# Shaping a minibinder against a Ruminococcus CopG domain protein

The target is a ribbon-helix-helix CopG domain-containing protein from Ruminococcus, and the sequence shown may be one domain of it.

Target sequence: MCKIKTILTHVRIPEDIIDDIKREAEKKGTDISKEVVYMLRHYKHPLTPFVVIKIQNIVNRACTIAMRYAPDIVRELQRDMNELWKYLK

Starting minibinder, 91 residues: SSEAKEIIRELEDLIKDEFGISSKELEALINIAKEYIEKIKGKSIEEISEEKSEAVEKAIEEVFDISFSSTFKMILRILIRLLVLIDLMVN

Predicted structure:
């Protein structure tokens, strides 16, 4: 198993934005590079009720088929989905 | 089965459209799921339930080298378990 490759690149970012990123990275116990990657992955695709509904529909269909094969995994998926819905409230 | 193929297609579309995960990152998630399948081979259903996310969370931290919110970790756990179920239905 290999790690995802990274490329060093250079961008100009306003100082106040960089300071905010540093503060958030320190709060999480991580570094600036990791915080930037996290932010880039999430700025276009915020978690919304529509996304959770799509996930729920896929989970329901997979669980219906898989109940006879792996009932414990099905039960854990159902628990995970219930927990996910709680975070949206 | 044709329903399993539809579920795979819908899952791929969801990952691509909603989570912003690249093709390389999706490949890494699939590899994590495959390793989890190999780890649980020969284990009882109760034993599998007790090991639910430990190996997956460690693998995600190692592959992505990123700190995730608890909500996003929960979503990734769900996606990995879906990949495992789909793999069982196809293979």
């Amino acid at each position: 198993m290999c790690k995802i490759k990274t490329i060093l690149t250079h961008v100009r970012i306003p100082e106040d934005i960089i300071d905010d990123i540093k503060r958030e990275a320190e709060k999480k116990g991580t570094d600036i590079s990791k915080e930037v990657v996290y932010m880039l992955r999430h700025y276009k695709h915020p978690l919304t009720p529509f996304v959770v509904i799509k996930i729920q529909n896929i989970v329901n269909r997979a669980c219906t088929i898989a109940m006879r094969y792996a009932p414990d995994i099905v039960r854990e998926l159902q628990r995970d989905m219930n927990e996910l819905w709680k975070y949206l409230k | 089965s044709s329903e399993a193929k539809e579920i795979i297609r819908e899952l791929e579309d969801l990952i691509k459209d909603e989570f912003g995960i690249s093709s390389k990152e999706l490949e890494a998630l699939i590899n994590i799921a495959k390793e989890y399948i190999e780890k649980i081979k020969g284990k009882s259903i109760e034993e599998i339930s007790e090991e639910k996310s430990e190996a997956v969370e460690k693998a995600i931290e190692e592959v992505f080298d990123i700190s995730f919110s608890s909500t996003f970790k929960m979503i990734l756990r769900i996606l990995i378990r879906l990949l495992v179920l789909i793999d069982l239905m196809v293979n």

The site is mostly helical, with hydrophobic target residues such as Ile55, Ile58, Val59, Leu77 and Leu84 lying among basic Lys54 and Arg61 and acidic Glu76, Asp80 and Glu83. The starting binder meets it mainly through helices 1 and 4.

All structures and binding effects described here are computed predictions, not measurements. Each round alters the working design, meaning the best design so far, and its changes carry forward only if predicted binding improves.

## Helix 4 and the surrounding rim

Q: In round 1, what does Glu25Val/Ser69Asp/Phe72Tyr do?

A: It is predicted to be deleterious. Binder Glu25, on helix 2, starts with a salt bridge to target Arg41 that valine cannot make. Binder Ser69 grazes target Tyr38 from a loop, and binder Phe72 rests on target His42. The variant cannot be placed reliably, so the missing charge pair is only a possible cause.

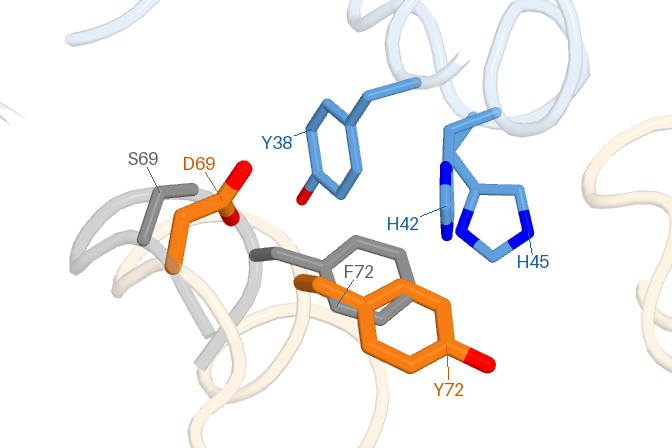
Phe72Tyr and Ser69Asp near target Tyr38, His42 and His45, with old side chains gray, new ones orange and target residues blue. Each close-up shows one of several predicted models, with close polar atoms joined by dashes; the description keeps to bonds found in a majority of the models.

Q: How does Glu3Ala/Phe68Tyr/Leu82Val fare in round 2?

A: Predicted binding is about the same. On helix 4, the shorter Val82 keeps target Leu77 but no longer reaches Val59. Binder Ala3 only brushes target Ile65, where glutamate lay against it, and loop position 68 stays peripheral. Some trimming appears to be tolerated.

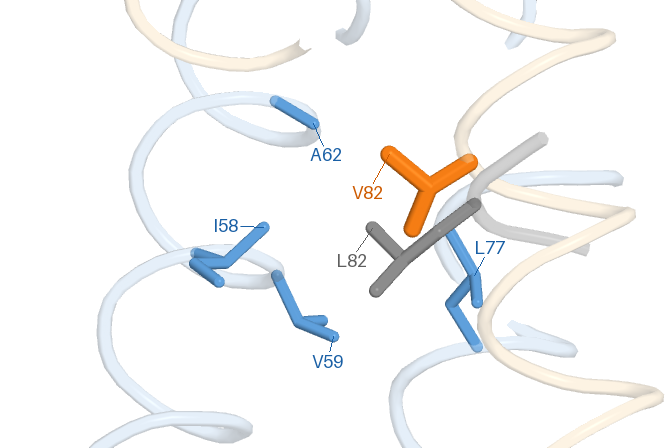
Leu82Val beside target Ile58, Val59, Ala62 and Leu77.

Q: What comes of Glu46His/Phe64Met/Ile78Tyr in round 3?

A: The set is predicted to be neutral. Binder Tyr78 keeps isoleucine's contacts with target Leu77, Asp80 and Met81 and adds a hydrogen bond to Asp80. The helix 3 changes involve only glancing contacts. Losses elsewhere, including a salt bridge to target Lys34, may offset the gains.

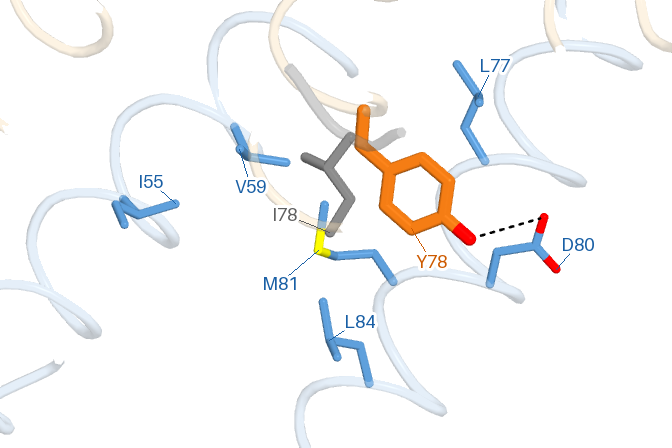
Ile78Tyr among target Leu77, Asp80, Met81 and Leu84.

Q: Round 4 brings Glu18Ser/Glu35Ile/Leu82Met; what follows?

A: There is little change in predicted binding. Binder Ser18 gives up a salt bridge to target Lys54 and gains a backbone hydrogen bond to His45, while binder position 35 leaves target Met1. Binder Met82 retains target Leu77 and trades Val59 for Ala62, suggesting that this position accepts several hydrophobic shapes.

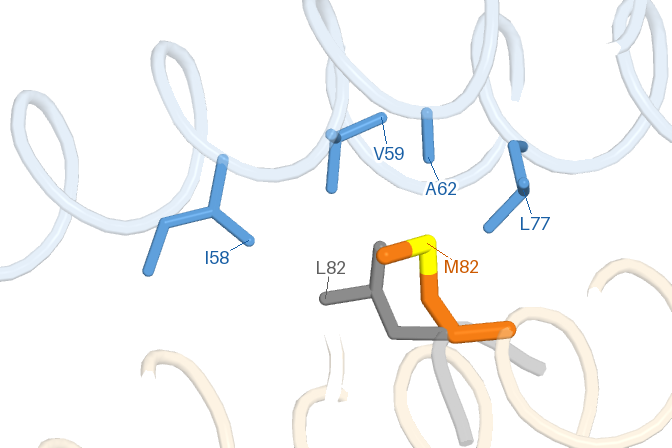
Leu82Met beside target Ile58, Val59, Ala62 and Leu77.

Q: What is the effect of Glu10Ile/Phe64Leu/Ser69Thr/Met89Arg in round 5?

A: Predicted binding is weaker. Binder Glu10 normally pairs with target Arg61, and binder Met89 lies against target Ile65; binder positions 64 and 69 hardly reach the target. Removing a salt bridge and putting a charge beside a nonpolar surface could each cost something, but the new complex is too uncertain to tell.

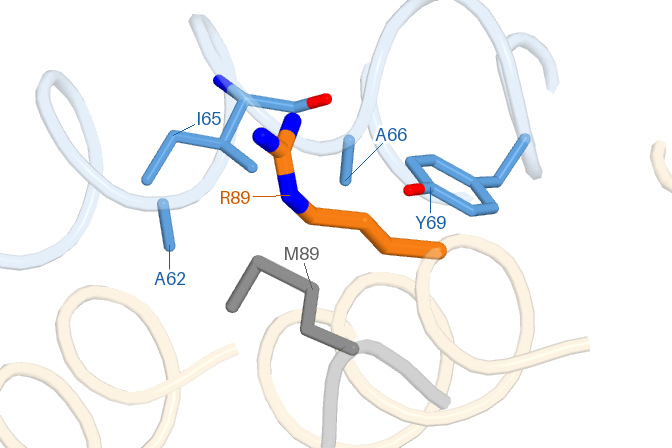
Met89Arg, with the variant laid onto the earlier pose, near target Ala62, Ile65, Ala66 and Tyr69.

Q: Where does Glu46Ser/Phe64Glu/Ile78Leu lead in round 6?

A: It is predicted to be beneficial and becomes the working design. Binder Leu78 contacts target Leu77, Asp80 and Met81 as isoleucine did, while Ser46 and Glu64 on helix 3 make no lasting contact. Elsewhere, packing around target Ile55 and Ile58 is redistributed, and binder Thr71 meets target Leu47. The contacts do not single out a cause.

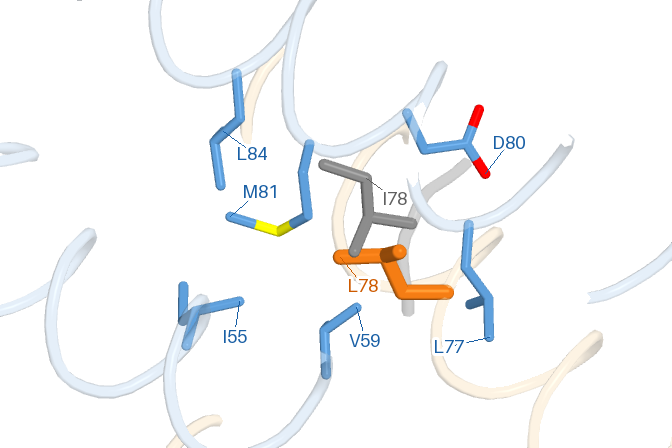
Ile78Leu among target Ile55, Val59, Leu77, Asp80 and Met81.

## Helices 1 and 4 and the loop before helix 4

Q: What happens with Thr71Ile/Met74Val in round 7?

A: The pair is predicted to be deleterious. In the working design's helix 4, Thr71 touches target Leu47, and Met74 spans target Glu83, Leu84 and Tyr87. Valine has less reach than methionine, but without a dependable model of the new complex, neither change can be blamed.

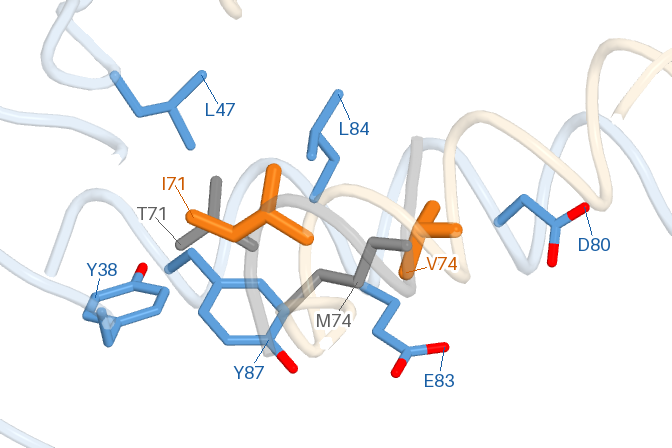
Met74Val and Thr71Ile near target Leu47, Glu83, Leu84 and Tyr87.

Q: And Glu3Trp/Glu6Asn in round 8?

A: This variant has weaker predicted binding. On helix 1, Glu3 rests against target Ile65 and Glu6 skims target Arg61. Added bulk, or less negative charge near that arginine, might be responsible, although the variant's placement is unresolved.

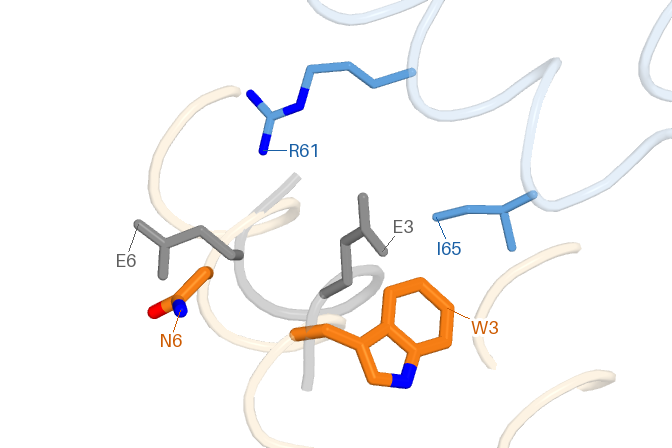
Glu3Trp and Glu6Asn, with the variant laid onto the earlier pose, beside target Arg61 and Ile65.

Q: How does round 9, Ile7Leu/Met74Val/Leu78Ile, turn out?

A: Predicted binding is stronger, and all three changes are kept. Binder Leu7 adds target Ile58 to its contacts with Arg61 and Ala62. The restored Ile78 reaches target Val59 in place of Met81. Binder Val74 exchanges target Tyr87 for Asp80, while binder Ser70 picks up that tyrosine. Better combined packing is plausible, and since Met74Val also appears in round 7, the accompanying changes evidently matter.

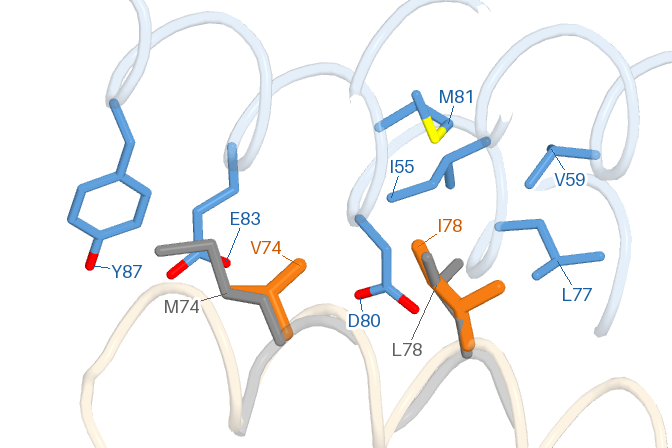
Leu78Ile and Met74Val near target Val59, Leu77, Asp80, Glu83 and Tyr87.

Q: What does Glu18Leu/Ser69Trp do in round 10?

A: The predicted effect is neutral. Binder Trp69 extends from the loop to target His42 and His45, which serine did not steadily reach. Binder Leu18 leaves target Val51 and forms a backbone hydrogen bond to His45. Extra contact at the rim does not necessarily improve a design.

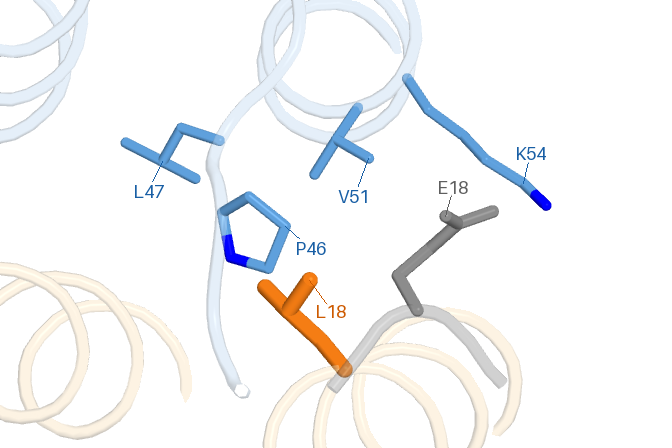
Glu18Leu near target Pro46, Leu47, Val51 and Lys54.

Q: What about Ser69Met/Val74Arg in round 11?

A: It is predicted to be strongly deleterious. Binder Ser69 has no regular partner, whereas binder Val74 sits against target Asp80, Glu83 and Leu84. Despite the nearby acids, arginine may be too long or polar for the space beside that leucine. No trustworthy arrangement emerges to confirm this.

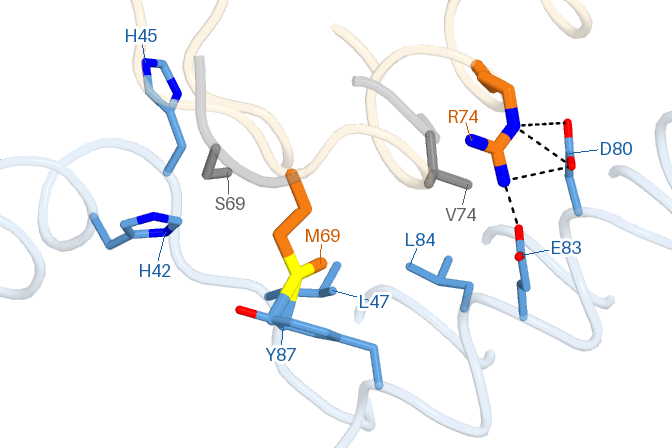
Val74Arg and Ser69Met near target His42, His45, Asp80, Glu83 and Leu84.

Q: How does Ser67Thr/Thr71Ile/Lys73Arg/Leu88Ile fare in round 12?

A: These changes are predicted to be beneficial and join the working design. Binder Ile71 keeps target Leu47 and adds Tyr87, and binder Ile88 settles onto target Ala70, which leucine only grazed. Binder Thr67 and Arg73 stay off the target, while binder Ser69 gains a hydrogen bond to target His42. Nonpolar packing at both ends of helix 4 may help, though round 7 shows that Thr71Ile is no guarantee.

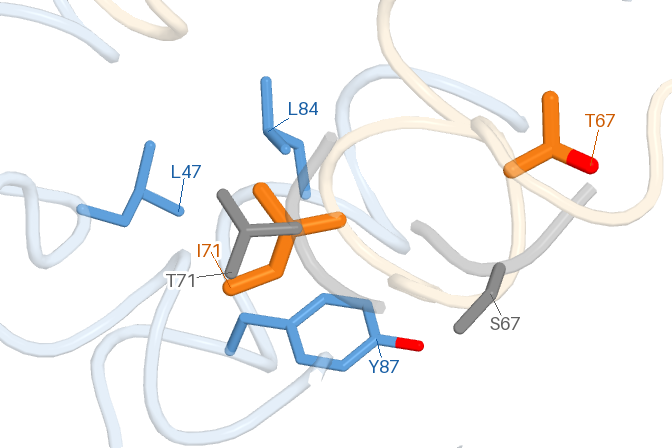
Thr71Ile and Ser67Thr, with the old binder laid onto the new pose, shown with target Leu47, Leu84 and Tyr87.

## The charged patches and their hydrophobic neighbors

Q: What results from Ile66Lys/Phe68Arg/Arg81Lys in round 13?

A: Predicted binding is far weaker. Binder positions 66 and 68, where helix 3 gives way to the loop, lose their respective contacts with target Ile4 and Arg41, and the binder shifts. Its Lys81 still forms salt bridges to target Glu76 and Asp80. Charging the two hydrophobic positions is a plausible cause, but it is not tested alone.

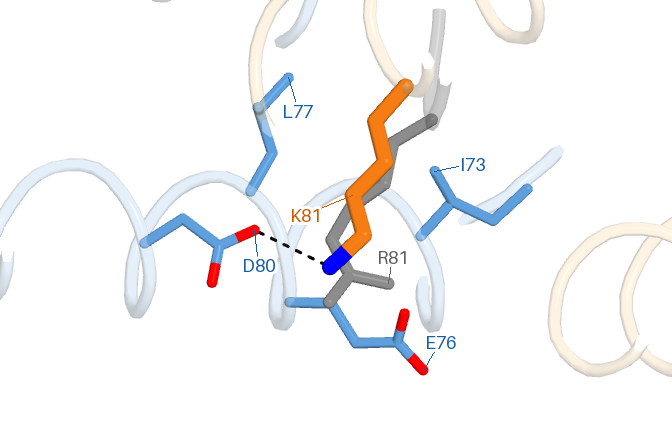
Arg81Lys beside target Ile73, Glu76, Leu77 and Asp80.

Q: Round 14 introduces Glu3His/Glu10Thr/Asp17Ser; what follows?

A: The combination is predicted to be highly deleterious. On helix 1, Thr10 still touches target Ile58 but loses the salt bridge to Arg61. Binder His3 leaves target Ile65, and binder Ser17 loses a faint contact with target His45. Helix 4 also sheds contacts with target Ile65 and Ala70, so these acids may together help seat the binder.

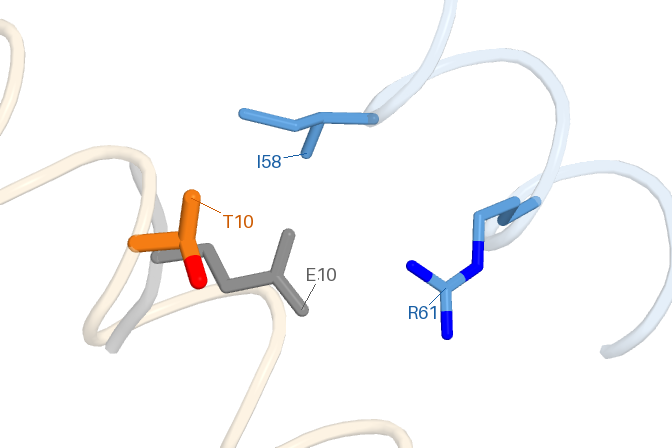
Glu10Thr beside target Ile58 and Arg61.

Q: What does Ile78Arg/Arg81His do in round 15?

A: It makes predicted binding much weaker. Binder Arg78 leaves target Val59 and takes over the salt bridges to Glu76 and Asp80, close to the target's like-charged Arg79. Binder His81 loses steady contact, and the binder moves. Relocating the charge apparently cannot replace having a hydrophobic residue at 78 and a basic one at 81.

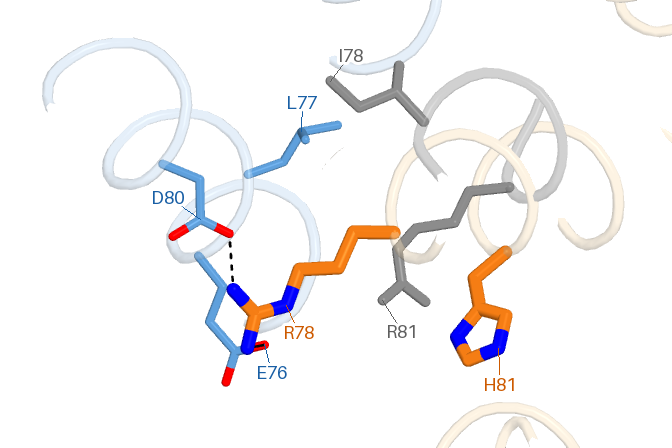
Ile78Arg and Arg81His, with the old binder laid onto the new pose, near target Glu76, Leu77 and Asp80.

Q: What is the effect of Leu14Ile/Ile30Val in round 16?

A: Predicted binding is stronger, so both changes carry forward. On helix 1, Ile14 meets target Lys54 and Ile55 just as leucine did, and position 30 on helix 2 remains off the interface. Binder Leu11 gains target Ile55, while binder Ser69 loses packing against target His42. Subtle repacking is possible, but the contacts explain little.

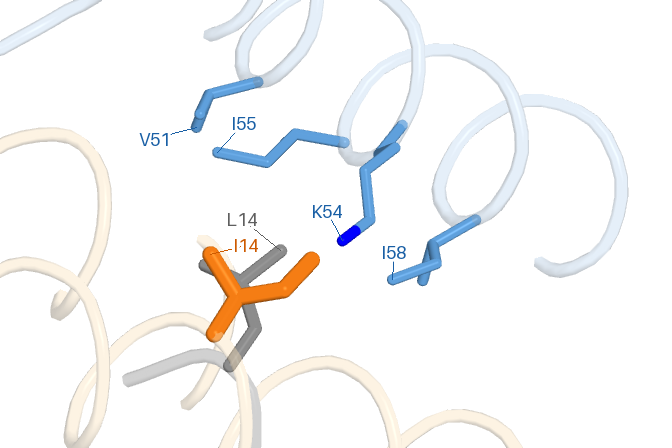
Leu14Ile among target Val51, Lys54, Ile55 and Ile58.

Q: How does Val63Gln/Ser70Lys/Arg81Lys turn out in round 17?

A: The set is predicted to be neutral. Binder position 63 stays off the target, and binder Lys70 preserves the contact with target Tyr87. Binder Lys81 keeps the salt bridge to target Asp80 and loses the one to Glu76, but it also avoids the target's positive Arg79.

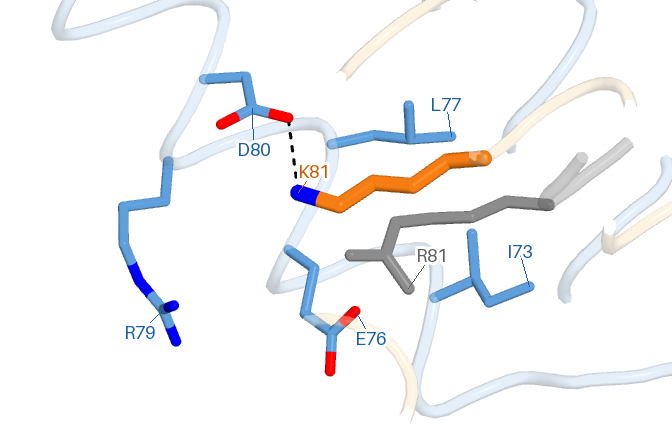
Arg81Lys near target Glu76, Leu77, Arg79 and Asp80.

Q: What happens with Thr67Leu/Arg81Lys in round 18?

A: Predicted binding is weaker. Binder Lys81 again loses the salt bridge to target Glu76, and loop position 67 has no stable contact before or after. Arginine's broad charged group may span the target's acids better, but the same loss is tolerated in round 17, and the contacts do not explain the difference.

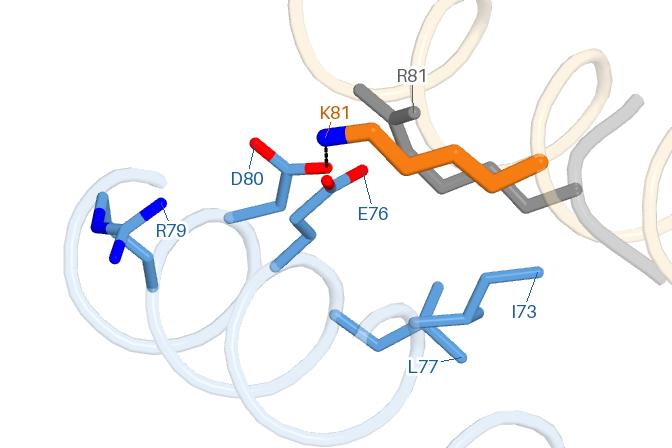
Arg81Lys with target Ile73, Glu76, Leu77, Arg79 and Asp80.

## The whole interface

The best design is the working design from round 16, with a confidently modelled interface and far stronger predicted binding than the start. It carries Ile7Leu/Leu14Ile/Ile30Val/Glu46Ser/Phe64Glu/Ser67Thr/Thr71Ile/Lys73Arg/Met74Val/Leu88Ile, with position 78 back at isoleucine.

Final sequence: SSEAKELIRELEDIIKDEFGISSKELEALVNIAKEYIEKIKGKSISEISEEKSEAVEKAIEEVEDITFSSIFRVILRILIRLLVLIDIMVN

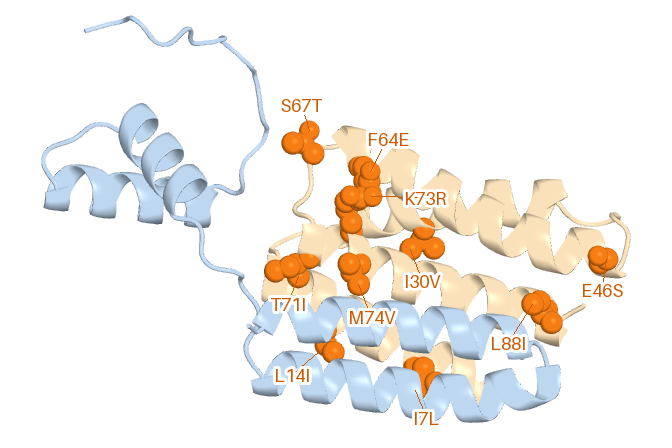
The final complex, with the target pale blue, the binder pale orange and side chains that differ from the start as orange spheres.

The predictions favor two binder helices with aliphatic faces. On helix 1, Leu7, Leu11 and Ile14 cover the target's Ile55 and Ile58. On helix 4, Ile71, Val74 and Ile75 meet the patch around target Leu47, Leu84 and Tyr87, while binder Ile78 and Leu82 reach target Val59 and Leu77. Binder Leu85, Ile88 and Met89 continue along target Ile65 to Ala70. Binder positions 78 and 82 tolerate some variety among largely hydrophobic side chains.

Around this core, the predictions favor complementary charges: binder Glu10 opposite target Arg61, and binder Arg77 and Arg81 facing target Glu76, Asp80 and Glu83. They disfavor combinations that put positive charges at binder positions 66, 68, 74, 78 or 89, or that strip several acids from helix 1. Because every round combines changes, these preferences for individual positions remain inferences.